Mutational analysis of an antibody Fv designed against a KTSC domain

The target was a KTSC domain-containing protein from Spirochaetia: MEMISFDSKAIKAAGYDEATRIMKITFKEGKTFTFCNVPPAIYHGLRDAVSKGGYYHDHIKGRYHC

The starting Fv, with its heavy chain (HC) and light chain (LC) each numbered sequentially, was: VH: QVQLVQSGSEVKKPGASVKVSCKASGYNFRKHPSSWVRQAPGQGLEWMGWILAAVDDIKYGNNLQGRVTVTTDTSTATAYMEVRSLTSDDTAVYYCARFSVNDGGPNQAVWGQGTLVTVSS VL: DVVMTQSPLSLPVTLGQPASISCRSSQSDDDDYMYILLNWFQQRPGQSPRRLIYKDSNRDSGVPDRFSGSGSGTTFTLKISRVEAEDVGIYYCMQDDQQPYTFGQGTKVEIK

Here is the predicted structure of the unmutated complex.
Amino acid sequence: MEMISFDSKAIKAAGYDEATRIMKITFKEGKTFTFCNVPPAIYHGLRDAVSKGGYYHDHIKGRYHC
Amino acid sequence: QVQLVQSGSEVKKPGASVKVSCKASGYNFRKHPSSWVRQAPGQGLEWMGWILAAVDDIKYGNNLQGRVTVTTDTSTATAYMEVRSLTSDDTAVYYCARFSVNDGGPNQAVWGQGTLVTVSS
Amino acid sequence: DVVMTQSPLSLPVTLGQPASISCRSSQSDDDDYMYILLNWFQQRPGQSPRRLIYKDSNRDSGVPDRFSGSGSGTTFTLKISRVEAEDVGIYYCMQDDQQPYTFGQGTKVEIK
Repeated sequence: MEMISFDSKAIKAAGYDEATRIMKITFKEGKTFTFCNVPPAIYHGLRDAVSKGGYYHDHIKGRYHC
Repeated sequence: QVQLVQSGSEVKKPGASVKVSCKASGYNFRKHPSSWVRQAPGQGLEWMGWILAAVDDIKYGNNLQGRVTVTTDTSTATAYMEVRSLTSDDTAVYYCARFSVNDGGPNQAVWGQGTLVTVSS
Repeated sequence: DVVMTQSPLSLPVTLGQPASISCRSSQSDDDDYMYILLNWFQQRPGQSPRRLIYKDSNRDSGVPDRFSGSGSGTTFTLKISRVEAEDVGIYYCMQDDQQPYTFGQGTKVEIK
């Protein structure tokens, strides 16, 4: 999975596989978590958000466990 | 029907390795993590790790990370777990499991039947 | 690692009466971006474990509605509204929002 780096204090990088709908997010501490069954619109929203941390909290946190 | 079928029981000597197989059927094997959990006799459950083949995501539990390797063969929908440098403390039933929630079917975790590994001199 | 602490460890119950099991998580440095989502598992004697509850309060398919989960943050509860004989076994909580995943130590439920 290709990871895209972000200029964000909270989230360093994310990647998304459209075919499987699996997303990875690397947080500021360097840990990477995997999210499953993620609609493409959710990933695109994270990628394009002004506040990556805010978007994560509002739309992703607790919703897409594998 | 979603099913996980594990390899048979094994008896090993201290210092040996064991590799347990877990054949999946009834779902998209690559898209769901395969988790490994063990249970020593009379003890609780211990999560050992997982592998998600679609994105090569491998995670391990803290106590066994150096001695455990998880792999898959996606062509046969089979997950494998190997424990090296066995001691008597590794005597346990080893389970594979799929914990992930289905996108369009019933939300249900599935466990293998368990594989007893006995380590004795 | 997140440590999951169950209470009680042994729970004698009376048929037809309610029962409750508690699970508490330790705190983590990553809590600002992750929070605990709790699963509950039942293991009947001689059987593989079975998931009852995922994401704190959602029942797995085929799980009777006498089982309910609640809680958030660091404290979670599994309730059985009316205990039946088939509910004998060991119950485990597991957190899955902090990798690696970790189990509680288990609660043995017995009919007294």

All structures, and every gain or loss of binding, were computed rather than measured.

The first round put isoleucine in place of LC Met34, a CDR-L1 residue that lay against target Phe33. The variant showed improved predicted binding and became the incumbent. Ile34 only grazed target Lys61, so its contacts did not explain the gain, although a less flexible, branched side chain may have steadied the loop.

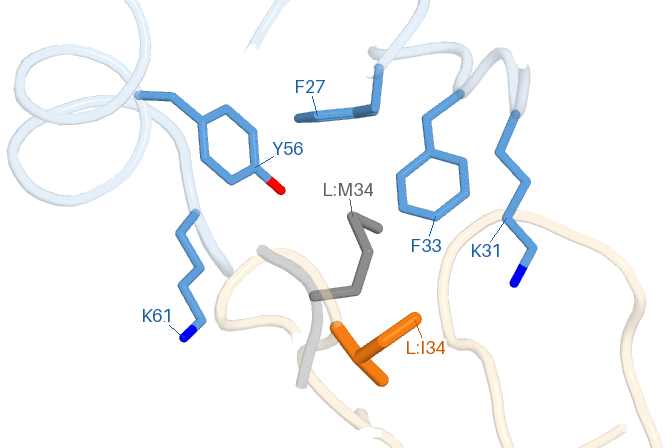
Isoleucine (orange) in place of LC Met34 (gray), with target Phe27, Lys31, Phe33, Tyr56 and Lys61 (blue). Only one of the repeated predictions is pictured each time, with dashes for its possible hydrogen bonds; the text follows the consensus of the predictions, so the two can differ.

Round two tested glutamate in place of HC Asp57 in CDR-H2, where the aspartate formed a salt bridge with target Lys24 and a hydrogen bond with target Thr34. Modelled binding under this mutation was impaired. The variant could not be placed reliably on the target, but with charge conserved, the extra length was the likely problem.

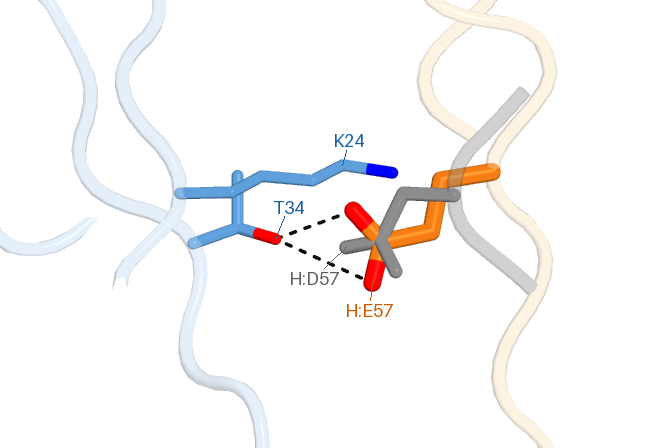
Glutamate in place of HC Asp57, with target Lys24 and Thr34.

Round three introduced glycine in place of LC Gln98 in CDR-L3. The glutamine rested on target Phe33, Phe35 and His65 and hydrogen-bonded to the histidine. In this binder, the mutation was a large improvement for predicted binding, and it was carried forward. Gly98 merely brushed target Phe33, Thr34 and His65, suggesting that the glutamine had crowded the interface or that the loop benefited from glycine's backbone freedom.

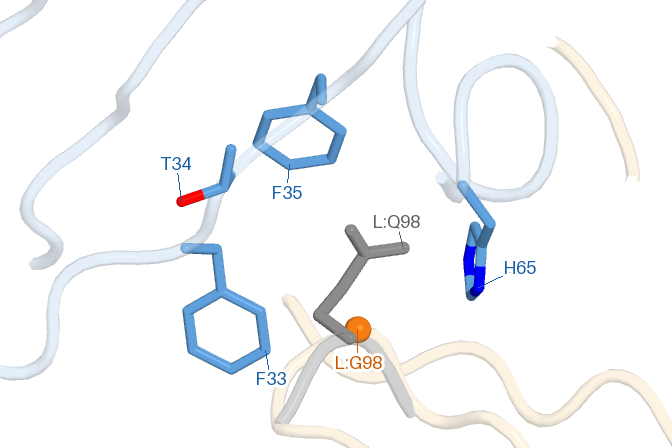
Glycine in place of LC Gln98, with target Phe33, Thr34, Phe35 and His65.

In round four, glutamine stood in place of LC Tyr35, which lay along target Lys61 and Gly62 from CDR-L1. Adding this mutation was expected to weaken binding, and it was dropped. Gln35 reached the same residues, but LC Asp96 no longer packed against target His65. The flat aromatic ring may have supported this region better than a flexible amide.

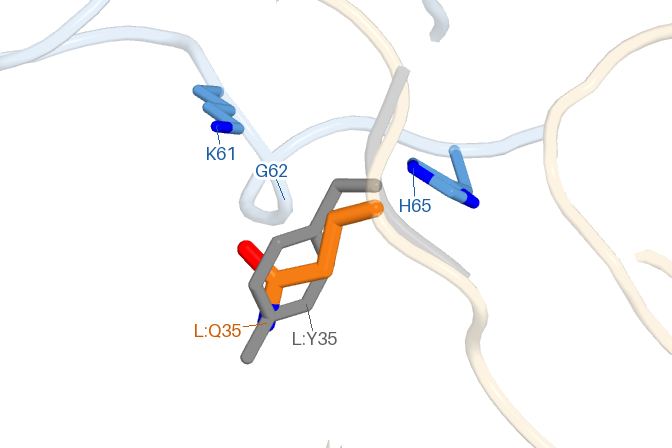
Glutamine in place of LC Tyr35, with target Lys61, Gly62 and His65.

Round five put isoleucine in place of LC Gly98, which made only faint contact with target Phe33, Thr34 and His65. With isoleucine there, affinity was predicted to fall steeply, so glycine stayed. Ile98 did settle against target Phe33 and Phe35, an apparently good hydrophobic match, but accommodating its bulk probably cost more than those contacts returned.

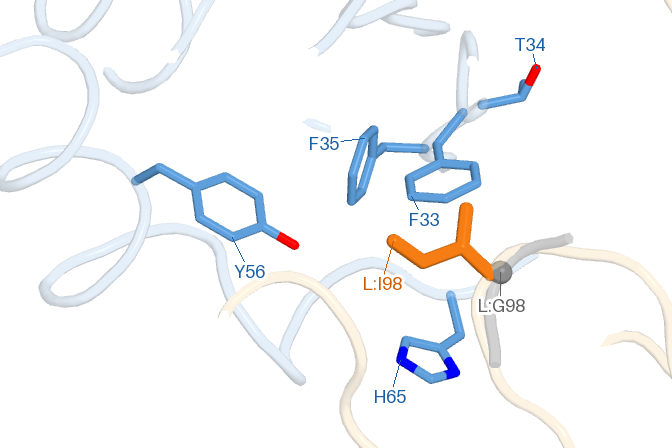
Isoleucine in place of LC Gly98, with target Phe33, Thr34, Phe35, Tyr56 and His65.

The change in round six was leucine in place of LC Asp96, a CDR-L3 residue that held target His65 through packing and through backbone and side-chain hydrogen bonds. The computed outcome was a large decline in binding, and the incumbent stood. Leu96 found no stable partner, and although LC Asp97 now met His65, LC Tyr33 lost target Phe33. The histidine appeared to need a polar partner at position 96, which leucine could not supply.

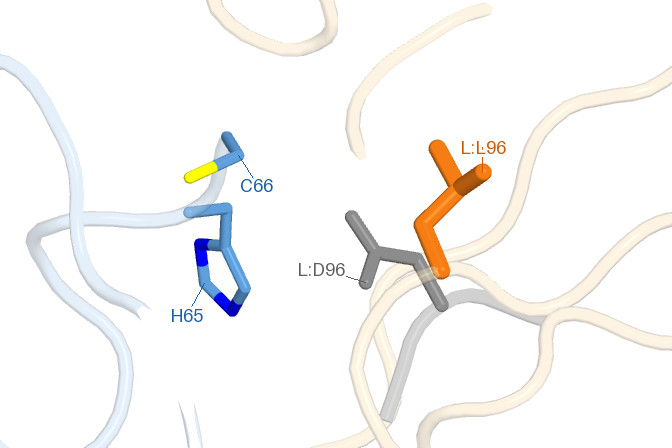
Leucine in place of LC Asp96, with target His65 and Cys66.

Round seven tested serine in place of HC Asp57, which in the incumbent contacted target Lys24 and Thr34 and hydrogen-bonded to the latter. The variant showed improved predicted binding and became the new incumbent. Ser57 kept the bond to Thr34, and HC Val101 in CDR-H3 gained a backbone-to-backbone hydrogen bond with target Cys66. The smaller residue may have let the Fv seat better, even though LC Asp31 now lay near the similarly charged target Glu29.

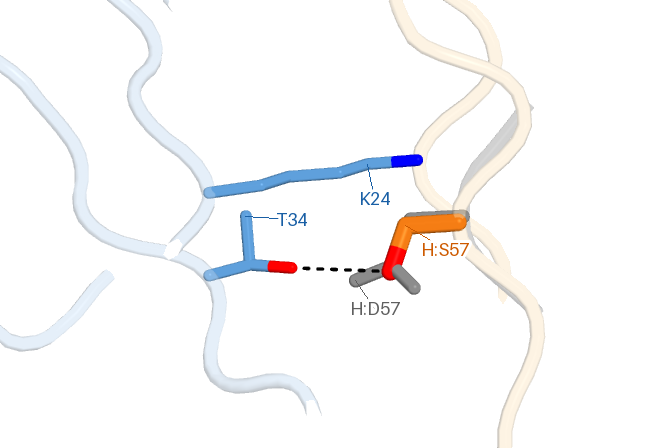
Serine in place of HC Asp57, with target Lys24 and Thr34.

Round eight put glutamate in place of HC Ser57, the hydrogen-bond partner of target Thr34. Under this mutation, modelled binding was impaired, and serine was retained. Glu57 bonded to Thr34 and formed a salt bridge with target Lys24. However, HC Val55 lost its contact with target Met1 and its backbone bond to Lys24, and HC Lys59 lost its bond to the backbone of target Thr32. The longer side chain seemed to gain its salt bridge at its neighbours' expense.

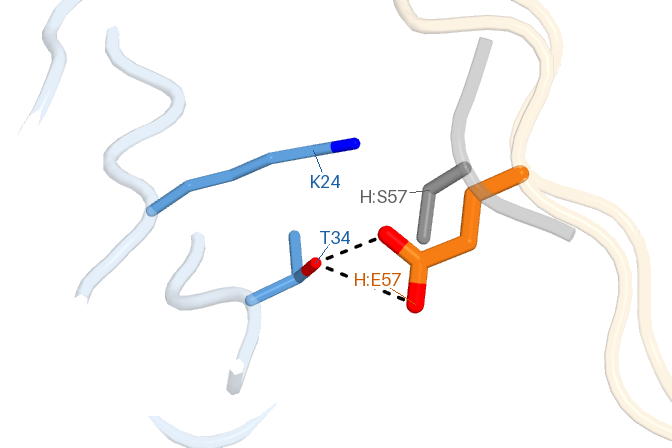
Glutamate in place of HC Ser57, with target Lys24 and Thr34.

Round nine introduced glycine in place of HC Ser100, a CDR-H3 residue in marginal contact with target Cys66. The mutation was a setback for predicted binding and was not kept. Gly100 was equally peripheral, and LC Tyr101 gained a hydrogen bond to the Cys66 backbone, but HC Val101 lost both its Cys66 bond and its packing against target His65. Added flexibility may have loosened the loop.

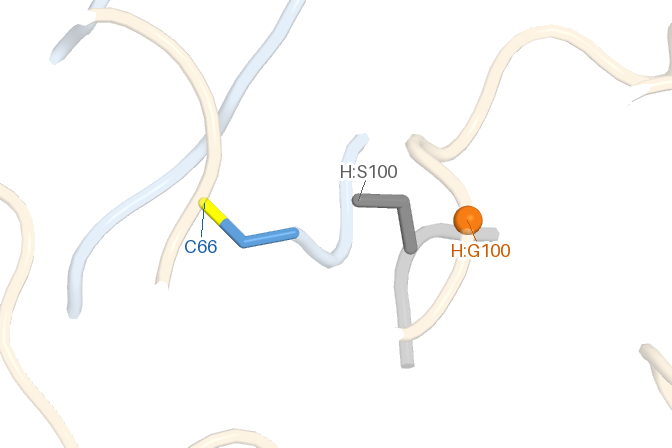
Glycine in place of HC Ser100, with target Cys66.

In round ten, isoleucine stood in place of HC Val55 in CDR-H2. The valine nestled among target Met1, Ile22 and Lys24, with a backbone hydrogen bond to the lysine. With this mutation, affinity was predicted to fall, and valine remained. Ile55 retained only Met1 and Ile22, and the bonds from HC Ser57 to target Thr34 and HC Val101 to target Cys66 disappeared. One extra carbon was apparently enough to shift the heavy chain.

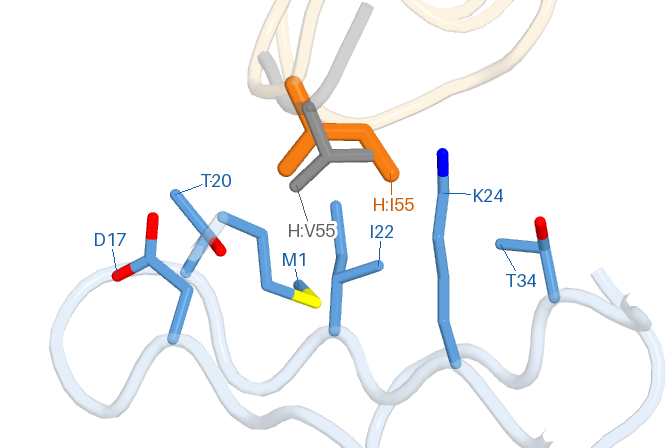
Isoleucine in place of HC Val55, with target residues including Met1, Ile22, Lys24 and Thr34.

Round eleven tested lysine in place of LC Tyr35, which lay against target Lys61 and Gly62. Adding it was expected to make binding much weaker, and it was discarded. Lys35 kept both contacts and added a backbone hydrogen bond to target His65, while LC Ile34 reached target Phe35. Yet HC Val101 lost its bond to target Cys66, and LC Tyr33 left target Phe33. As with glutamine, losing the ring probably mattered, perhaps compounded by a positive charge beside Lys61.

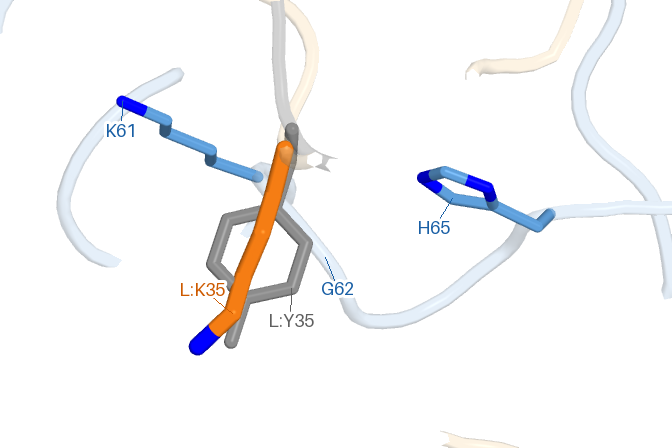
Lysine in place of LC Tyr35, with target Lys61, Gly62 and His65.

The change in round twelve was tyrosine in place of LC Gly98, then just within reach of target Phe33 and His65. The computed outcome was a severe decline in binding, leaving the incumbent unchanged. No dependable model of the complex emerged, but the result agreed with those for glutamine and isoleucine in suggesting little room for a side chain.

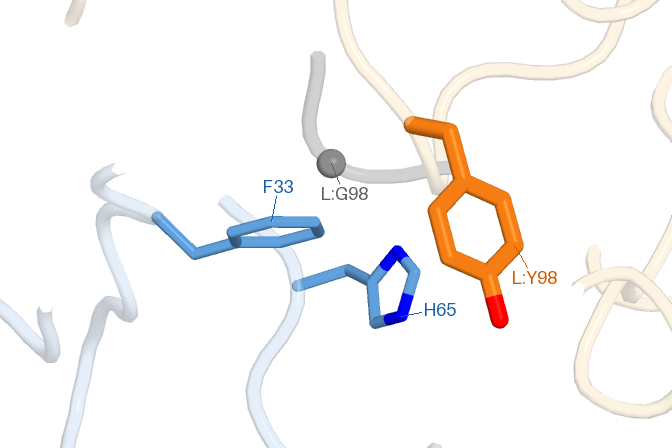
Tyrosine in place of LC Gly98, overlaid on the earlier design's pose, with target Phe33 and His65.

Round thirteen put histidine in place of HC Gly104, a CDR-H3 residue that skimmed target Asn37. The variant showed reduced predicted binding and was set aside. His104 made no lasting contact, and although LC Tyr33 gained a hydrogen bond to target Glu29, HC Val101 lost its hold on target His65 and Cys66. Glycine may have permitted a loop shape that histidine disfavoured.

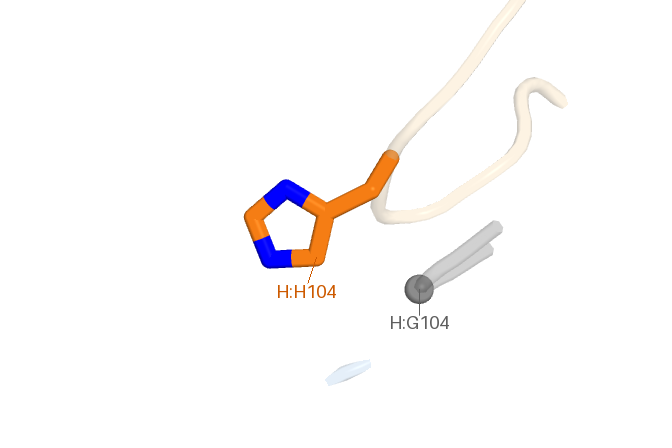
Histidine in place of HC Gly104, with the earlier binder overlaid on the new pose and no target residue near enough to draw.

Round fourteen introduced alanine in place of HC Pro33 in CDR-H1, which touched target Cys66 only lightly. Modelled binding under this mutation was greatly impaired, and proline stayed. Ala33 had no consistent target contact. As in round nine, LC Tyr101 bonded to the Cys66 backbone while HC Val101 lost target His65 and Cys66. The proline's value was probably indirect, its rigid ring helping to position the neighbouring loops.

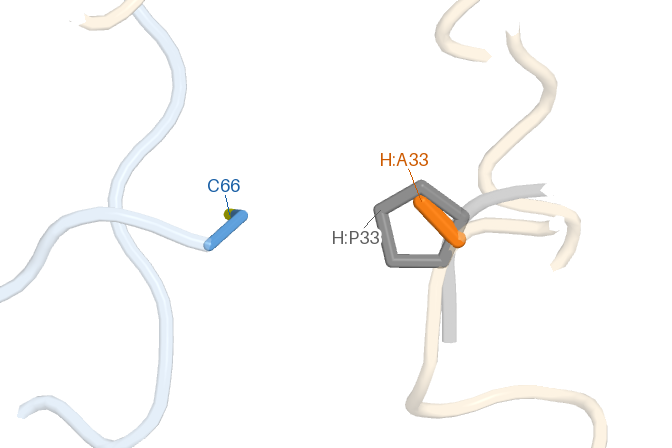
Alanine in place of HC Pro33, with target Cys66.

Round fifteen tested asparagine in place of HC Ser57, which was hydrogen-bonded to target Thr34. Introduced into the incumbent, it was a setback for predicted binding and was not adopted. Asn57 preserved that bond, but HC Val55 lost target Met1, and HC Val101 again lost target His65 and Cys66. Since neutral asparagine, like both acids, fared worse than serine, size seemed more important here than charge.

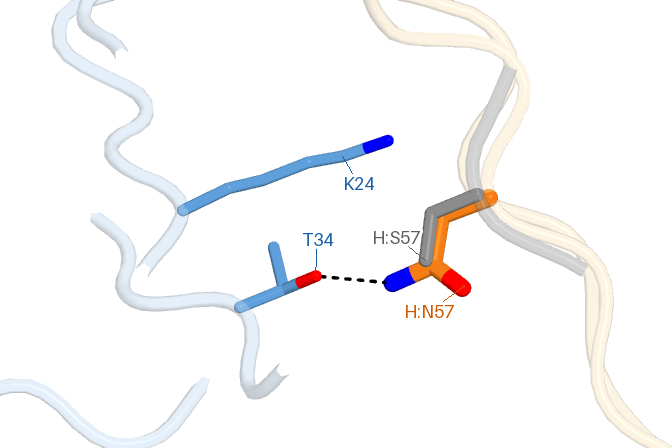
Asparagine in place of HC Ser57, with target Lys24 and Thr34.

The best design overall came from round seven and carried isoleucine in place of LC Met34, glycine in place of LC Gln98 and serine in place of HC Asp57. It was predicted to bind far better than the starting Fv, with an interface modelled at moderate confidence.

Its sequence was: VH: QVQLVQSGSEVKKPGASVKVSCKASGYNFRKHPSSWVRQAPGQGLEWMGWILAAVDSIKYGNNLQGRVTVTTDTSTATAYMEVRSLTSDDTAVYYCARFSVNDGGPNQAVWGQGTLVTVSS VL: DVVMTQSPLSLPVTLGQPASISCRSSQSDDDDYIYILLNWFQQRPGQSPRRLIYKDSNRDSGVPDRFSGSGSGTTFTLKISRVEAEDVGIYYCMQDDGQPYTFGQGTKVEIK

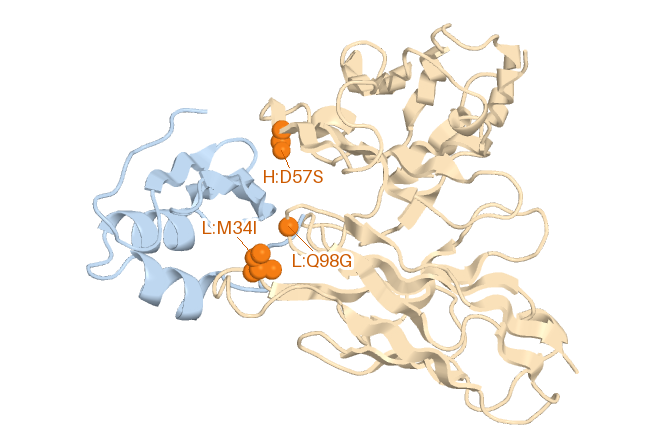
The final complex, with the target pale blue, the binder pale orange and the side chains that differ from the start as orange spheres.

Taken together, the predictions favoured a binder that held target His65 and Cys66 with both chains. Polar LC Asp96 and hydrophobic LC Leu37 met the histidine, HC Trp50 lay against the cysteine, and HC Val101 engaged both, through packing and a backbone bond. In CDR-L1, they favoured aromatic Tyr35 against target Lys61 and Gly62, and isoleucine over methionine at position 34, which in the final model joined LC Tyr33 on target Phe33. In CDR-H2, they favoured compact, hydrophobic Val55 among target Met1, Ile22 and Lys24, and small, polar Ser57 at target Thr34.

The predictions argued against added bulk at LC 98, where glycine did best, or at HC 55 and 57, even when it offered hydrophobic packing or a salt bridge. They also argued against replacing HC Pro33, Ser100 or Gly104, which scarcely met the target but appeared to keep HC Val101 in position on it.